Fitting an antibody to the FKBP-type domain of trigger factor

A phenylalanine sits beside a proline in a short helix of the FKBP-type PPIase domain of trigger factor from Chlorobaculum parvum. Nearby strands add more hydrophobic side chains, while the loop leading into the helix offers an aspartate and an asparagine. This surface is the target for a series of antibody Fv variants. Every structure and every effect on binding described here is computed rather than measured.

Target sequence: GDTLIGDVTKLDADGNAVENGKNENHHFNLEYLPADNPFRMALEGRKAGDSVEVNVEPKEEGGEAIRYRVDVKEVKRLELP

Starting design: VH: QVQLQESGPGLVKPSETLSLTCTVSGFSISRYYLHWVRQAPGKGLEWLGVIDPKGRTHYNTPFTSRLTISVDTSKNQFSLKLSSVTAADTAVYYCARTDGSYFGHWGQGTLVTVSS VL: EIVLTQSPDFQSVTPKEKVTITCRASQSVFFLLHWYQQKPDQSPKLLIKHAKFLDSGIPSRFSGSGSGTDFTLTINSLEAEDAATYYCQQGFEYPLTFGQGTKLEIK

Computed backbone of the complex, before any changes:
Amino acid sequence: GDTLIGDVTKLDADGNAVENGKNENHHFNLEYLPADNPFRMALEGRKAGDSVEVNVEPKEEGGEAIRYRVDVKEVKRLELP
Amino acid sequence: QVQLQESGPGLVKPSETLSLTCTVSGFSISRYYLHWVRQAPGKGLEWLGVIDPKGRTHYNTPFTSRLTISVDTSKNQFSLKLSSVTAADTAVYYCARTDGSYFGHWGQGTLVTVSS
Amino acid sequence: EIVLTQSPDFQSVTPKEKVTITCRASQSVFFLLHWYQQKPDQSPKLLIKHAKFLDSGIPSRFSGSGSGTDFTLTINSLEAEDAATYYCQQGFEYPLTFGQGTKLEIK
């Protein structure tokens, strides 16, 4: 499975970065993410330099959506142990 | 409407295989992620593993050599087999379904006691 | 493996008071943190999904907040029926894990 390294930024409703909401150089081991994990779904097949959003819309009207952006920095192919 | 129900022997001898079946209604097992979770008496919840719509499995690390999860789509059932049991495997066993990443639907649970 | 640590393990609470339960993850699970209520001899019941969204039919006195590693379940004005054990669960990566539980009792 691939290991993807990227910066993950939490966004507010206007698409602006939230204070203290950035995780730099987060390591995603895609094989260990459930297939229906929103991050795996967004990141599968991506390459360094890609930027993707992960969003969850609120169930109720007027609720605040959950929004993240992942800026992919590196994709490492990890051989099975 | 959506229902999951565990069934199987409540007593299993040490070193034997614990075998449970989850019968579901209100949905097709071929379209969902299906899990087994257990809870030792007085203890917390422990995830055992999952089988996905394509029949692929992922097991919690301590159980990779002993656990088998399988499906029978014709009966709308999926099952758990846990080999070489000890008293430490005494627990209530739940089958459950996720929608995405959370467990929205659980069976009622069945107590399995491992004892001589 | 992502370890979820809840606090407190146990709390005895007066009705109508506010209750706060925390869940700390050993690494970020972003928003993939969920809360369950379990009463004796019952299956867990989903309360809150994705850190902050109430499941259908859950009373509005329950709320959730947080992201990343630090999450909070709040019961605003506790009712007698809320006496139960509460669990957090991360759905970010396998193995899926639960917190150790927080037992609430009514004084």

Numbering runs sequentially along each chain, with no antibody scheme applied. The phenylalanine is target F39, and in the starting model it meets light-chain F30, F31 and F92, while the heavy chain touches target Y32, A35 and D36. Each variant is made from, and compared with, the reference, meaning the best design so far.

If light-chain F30L is made, the antibody is predicted to bind far worse. In CDR-L1, the original ring lies against target V8, H26, F28, F39 and Y68, a largely aromatic patch. Leucine is hydrophobic but smaller, and may fill the space poorly. The variant cannot be placed reliably on the target, so its contacts are unknown.

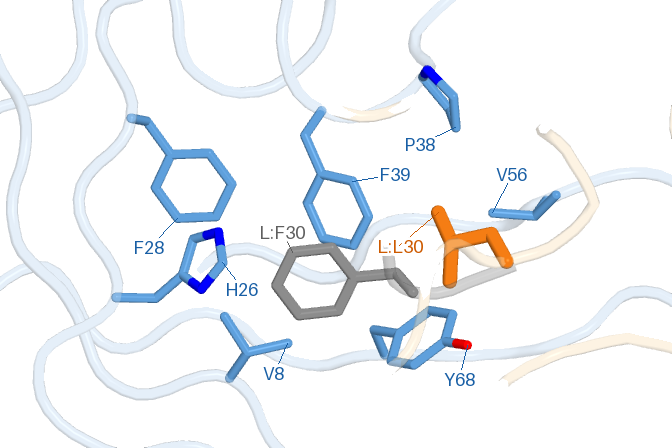
Light-chain F30L, with the old side chain in gray, the new one in orange, and target residues including V8, H26, F39 and Y68 in blue. In every panel, a dashed line is a polar contact in that particular model; a bond that most other predictions lack is treated as absent in the text.

Light-chain F30Y leaves predicted affinity about where it is. Tyrosine keeps the ring against target V8, H26, F39 and Y68, gives up F28, and hydrogen bonds to N23 and H26. Those bonds may only repay the cost of taking a hydroxyl out of water. The reference keeps phenylalanine.

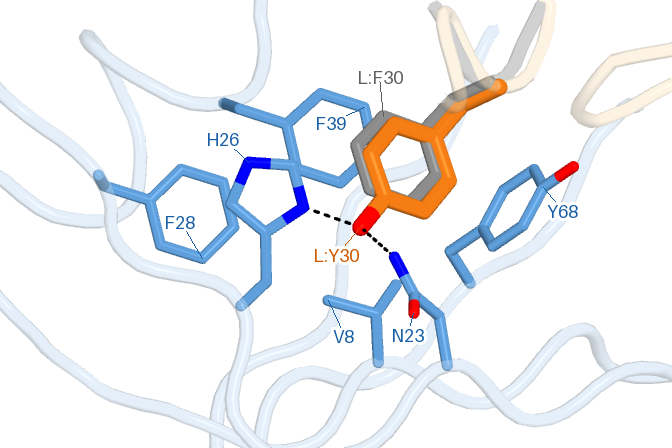
Light-chain F30Y among target V8, N23, H26, F28, F39 and Y68.

Modelled binding after light-chain F53M is worse than that of the reference. This CDR-L2 phenylalanine spans target loop residues P58 and I66, whereas methionine reaches only P58. A broad, rigid ring probably bridges them better than a flexible chain can.

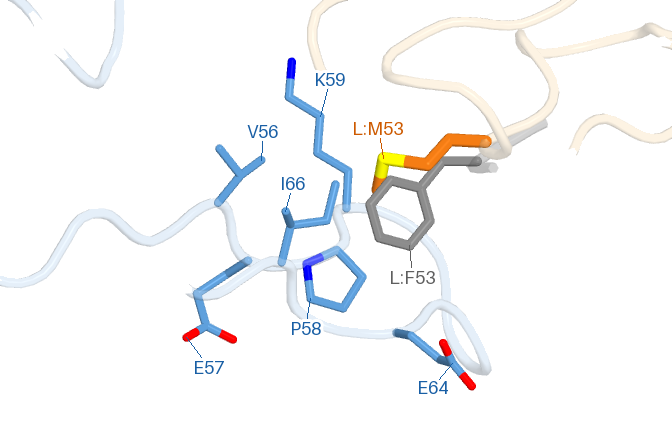
Light-chain F53M near target V56, P58 and I66.

For light-chain K52T, computed binding is lower. The CDR-L2 lysine rests against target I66, presumably through its long hydrocarbon stem. Threonine seems too short to do the same and makes no lasting contact. Next door, light-chain F53 also loses target P58.

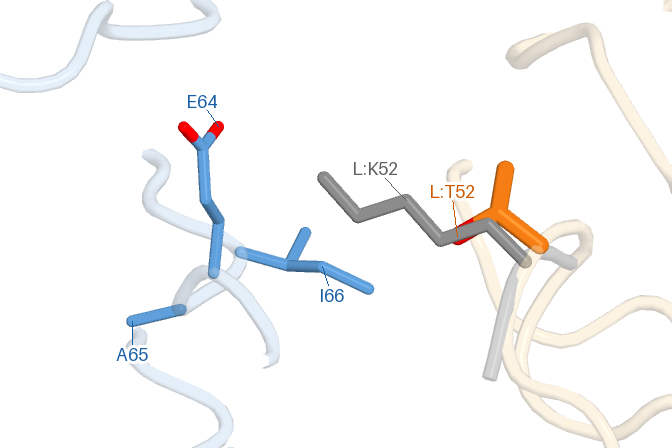
Light-chain K52T beside target E64, A65 and I66.

Against the target, the heavy-chain S101T variant is predicted to do better than the reference. The CDR-H3 serine has no consistent partner, but threonine settles against target N37. Its extra methyl group plausibly fills a small gap while the hydroxyl is retained. Light-chain Y94 also gains packing with target Y32, though heavy-chain Y33 loses target D36. This variant becomes the reference.

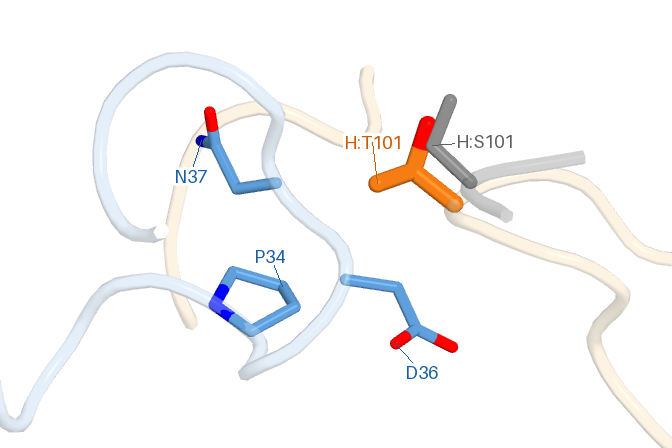
Heavy-chain S101T with target P34, D36 and N37.

Checked in silico, light-chain F30I looks like a large downgrade. The reference phenylalanine covers target V8, H26, F39 and Y68, while the isoleucine variant yields no trustworthy bound structure. A branched aliphatic side chain again appears to be a poor substitute for a flat ring.

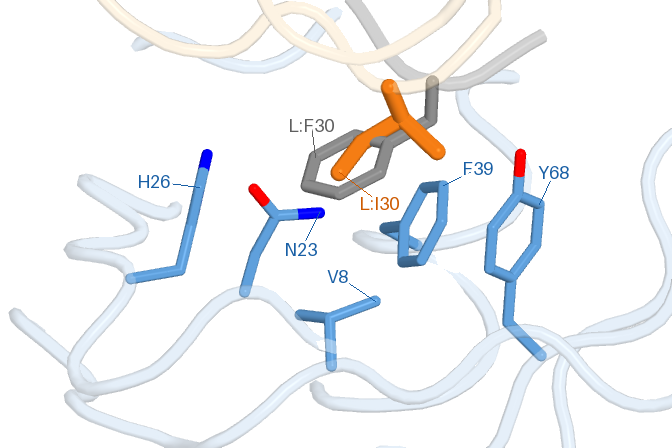
Light-chain F30I among target V8, N23, H26, F39 and Y68.

If heavy-chain T101K is introduced, the antibody is expected to bind far worse. Lysine keeps threonine's contact with target N37, extends to D36 and P38, and hydrogen bonds to the D36 backbone. However, light-chain L32 loses target P38, and heavy-chain Y33 trades target A35 for D36. The long, charged side chain may crowd a space that suits something compact.

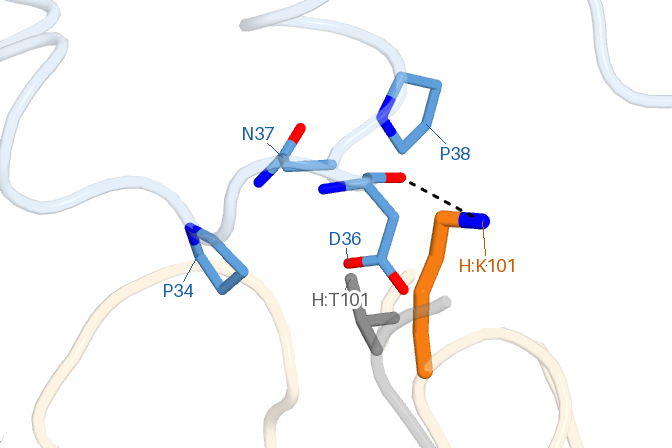
Heavy-chain T101K with target P34, D36, N37 and P38.

Light-chain F31M leaves computed affinity essentially unchanged. The CDR-L1 phenylalanine touches target P38, F39, V54, V56, I66 and Y68, of which methionine retains only I66. New contacts, including heavy-chain Y102 with target K59 and light-chain K49 with target E60, might compensate, but the contacts do not really explain the tie. Phenylalanine stays.

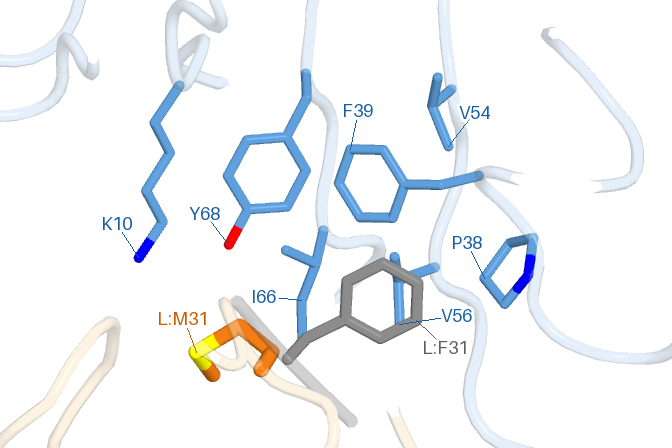
Light-chain F31M facing target P38, F39, V54, V56, I66 and Y68.

Predicted binding after light-chain F30L, now on the reference carrying heavy-chain T101, is again far worse. This time there is a structure to inspect: leucine still reaches target V8, F39 and Y68 but misses H26, and heavy-chain T101 comes away from target N37. With tyrosine tolerated and isoleucine not, the likeliest reading is that this patch calls for an aromatic ring.

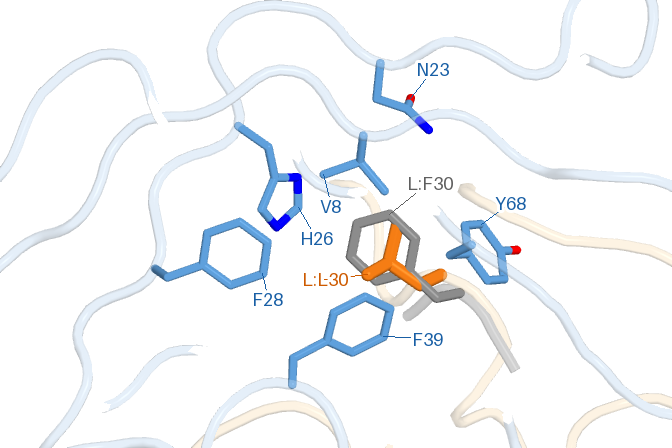
Light-chain F30L among target V8, N23, H26, F28, F39 and Y68.

For light-chain K52V, modelled binding is lower. In the current reference, lysine both leans on target I66 and hydrogen bonds to the backbone of E64. Valine only grazes I66, and its side chain cannot form that bond. As with threonine, lack of reach is a plausible cause.

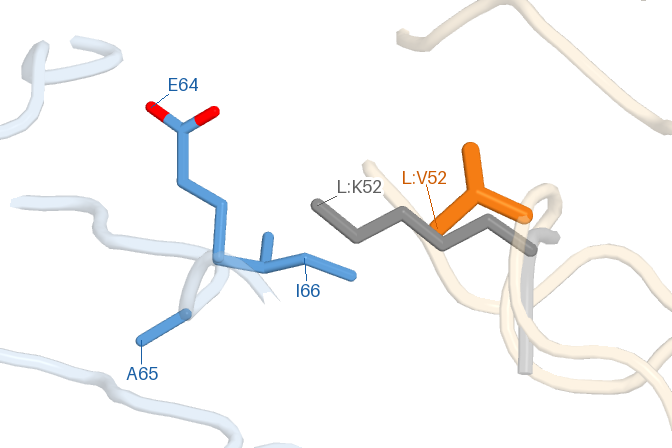
Light-chain K52V beside target E64, A65 and I66.

The light-chain F53T variant performs worse than the reference in the predictions. Threonine gives up the ring's contacts with target P58 and I66 and merely brushes E60. Light-chain K52 rearranges too, forming a salt bridge with target E64 but leaving I66 and approaching the positive charge of target K10. Like methionine, threonine seems unable to span this hydrophobic surface.

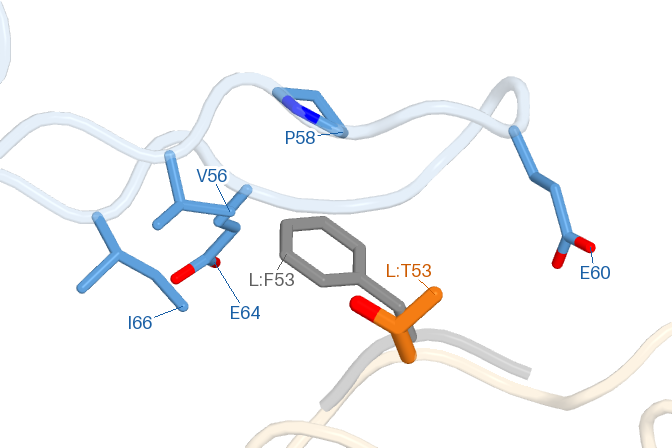
Light-chain F53T near target P58, E60, E64 and I66.

In silico, heavy-chain Y33N looks like a slight upgrade. The CDR-H1 tyrosine lies against target A35, while asparagine makes only glancing contact with D36. A small polar residue may sit more comfortably beside this acidic part of the loop, although the contacts offer no clear reason for the gain. The mutation joins heavy-chain S101T in the reference.

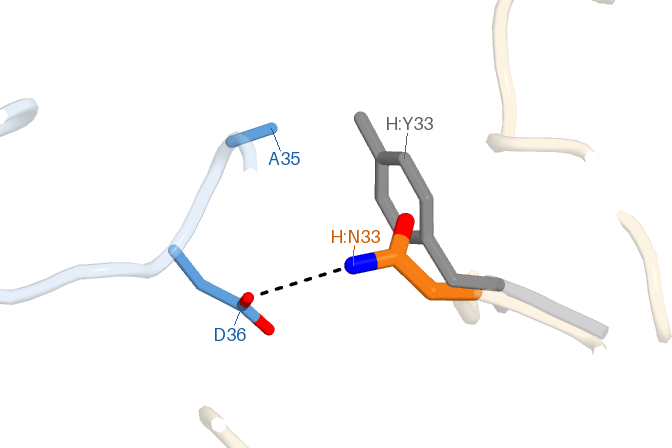
Heavy-chain Y33N next to target A35 and D36.

If light-chain L32S is made, binding is predicted to be far worse. This CDR-L1 leucine meets the nonpolar ring of target P38, and the small, polar serine finds no stable partner. Light-chain F31 also loses target P38, F39 and V56, suggesting that leucine helps seat its loop against the helix. A new salt bridge from heavy-chain D99 to target K59 does not rescue the variant.

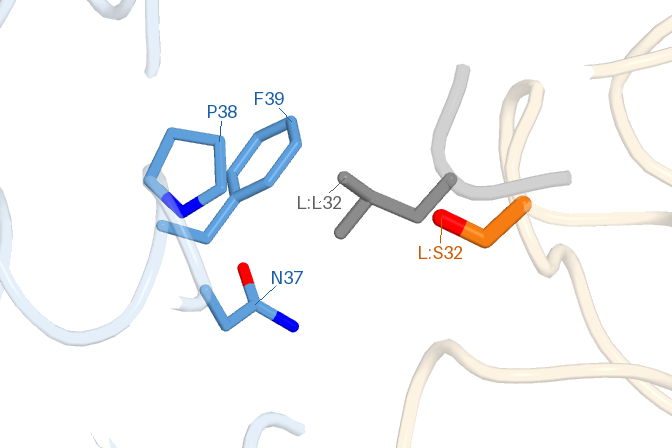
Light-chain L32S with target N37, P38 and F39.

Heavy-chain H58M leaves expected affinity much as it is. The CDR-H2 histidine rests on target Y32 and hydrogen bonds to the backbone of E31. Methionine loses the bond but keeps the contact with Y32, which suggests that covering the tyrosine matters more. Histidine remains in the reference.

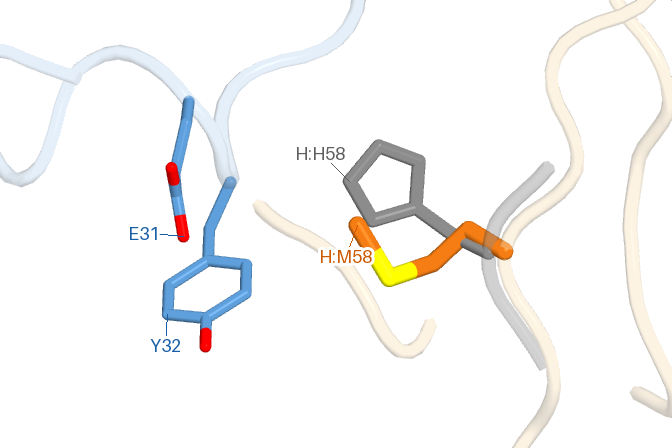
Heavy-chain H58M beside target E31 and Y32.

Computed binding after heavy-chain H58V is far worse than that of the reference. Valine holds neither target E31 nor Y32, probably because it lacks the reach of histidine or methionine. Across the interface, light-chain F31 leaves target P38, F39 and V56 and picks up K10, a sign that the whole antibody may sit differently.

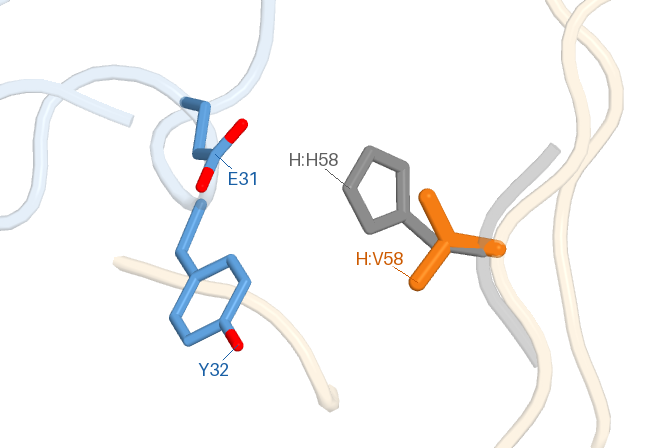
Heavy-chain H58V beside target E31 and Y32.

For light-chain Y94W, predicted binding is much lower. Local contacts do not explain it: in CDR-L3, both residues touch target Y32 and P34 and make a backbone-to-backbone hydrogen bond with Y32. Elsewhere, heavy-chain H58 loses its bond to target E31, and light-chain F31 loses target P38 and F39. The bulkier indole may keep its own place by displacing other parts of the interface.

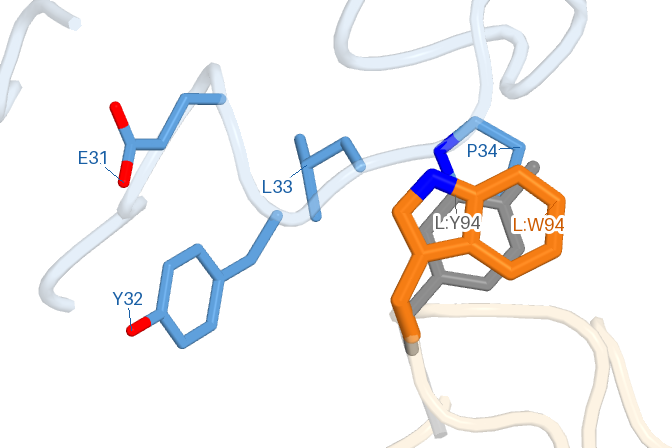
Light-chain Y94W with target E31, Y32, L33 and P34.

Against the target, the heavy-chain G100Q variant is computed to do slightly better than the reference. Glycine and glutamine make the same backbone hydrogen bond from CDR-H3 to target D36, but the neighbours change. Heavy-chain T98 and the backbone of heavy-chain T101 gain hydrogen bonds to that aspartate, and heavy-chain N33 closes against it. Glutamine, with less backbone freedom than glycine, may steady the loop in a suitable shape. The mutation is kept.

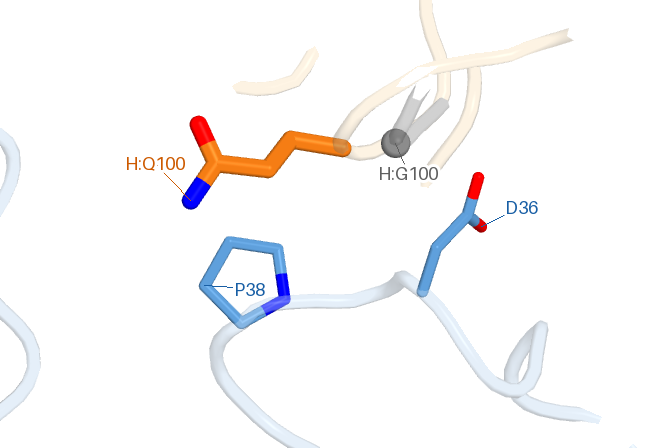
Heavy-chain G100Q with target D36 and P38.

The best design overall combines heavy-chain Y33N, G100Q and S101T with the original light chain, and it is predicted to bind far better than the starting design, with a confidently modelled interface.

Final design: VH: QVQLQESGPGLVKPSETLSLTCTVSGFSISRYNLHWVRQAPGKGLEWLGVIDPKGRTHYNTPFTSRLTISVDTSKNQFSLKLSSVTAADTAVYYCARTDQTYFGHWGQGTLVTVSS VL: EIVLTQSPDFQSVTPKEKVTITCRASQSVFFLLHWYQQKPDQSPKLLIKHAKFLDSGIPSRFSGSGSGTDFTLTINSLEAEDAATYYCQQGFEYPLTFGQGTKLEIK

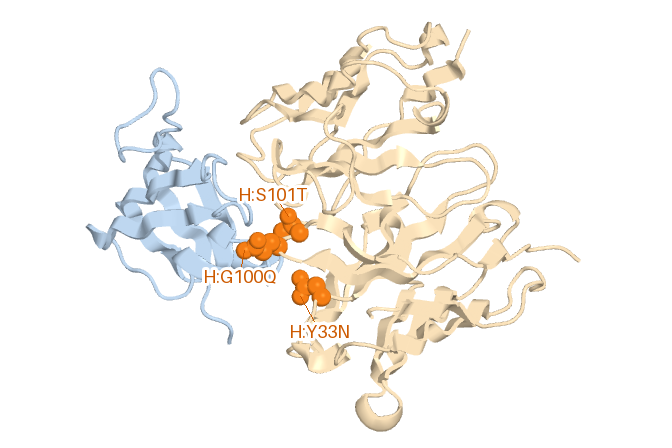
The whole final complex, with the target in pale blue, the antibody in pale orange, and the side chains of heavy-chain Y33N, G100Q and S101T as orange spheres.

The predictions favor a light chain that covers the hydrophobic surface around target F39. That means phenylalanine or tyrosine at light-chain position 30, leucine at 32 against target P38, a long lysine at 52 reaching target I66 and E64, and phenylalanine at 53 across target P58 and I66. Light-chain position 94 prefers tyrosine to tryptophan, while position 31 accepts methionine despite the many contacts of its phenylalanine. Light-chain F92 also lies on this surface but is untested.

From the heavy chain, they favor a close polar fit around target D36 and N37: a compact threonine at position 101 and, by smaller margins, asparagine at 33 and glutamine at 100. Heavy-chain position 58 needs to reach target Y32, as histidine and methionine both do. The changes to avoid are aliphatic replacements for the ring at light-chain 30, loss of the ring at light-chain 53, short side chains at light-chain 32 and 52 or heavy-chain 58, and oversized ones at heavy-chain 101 or light-chain 94, even when their own contacts look intact.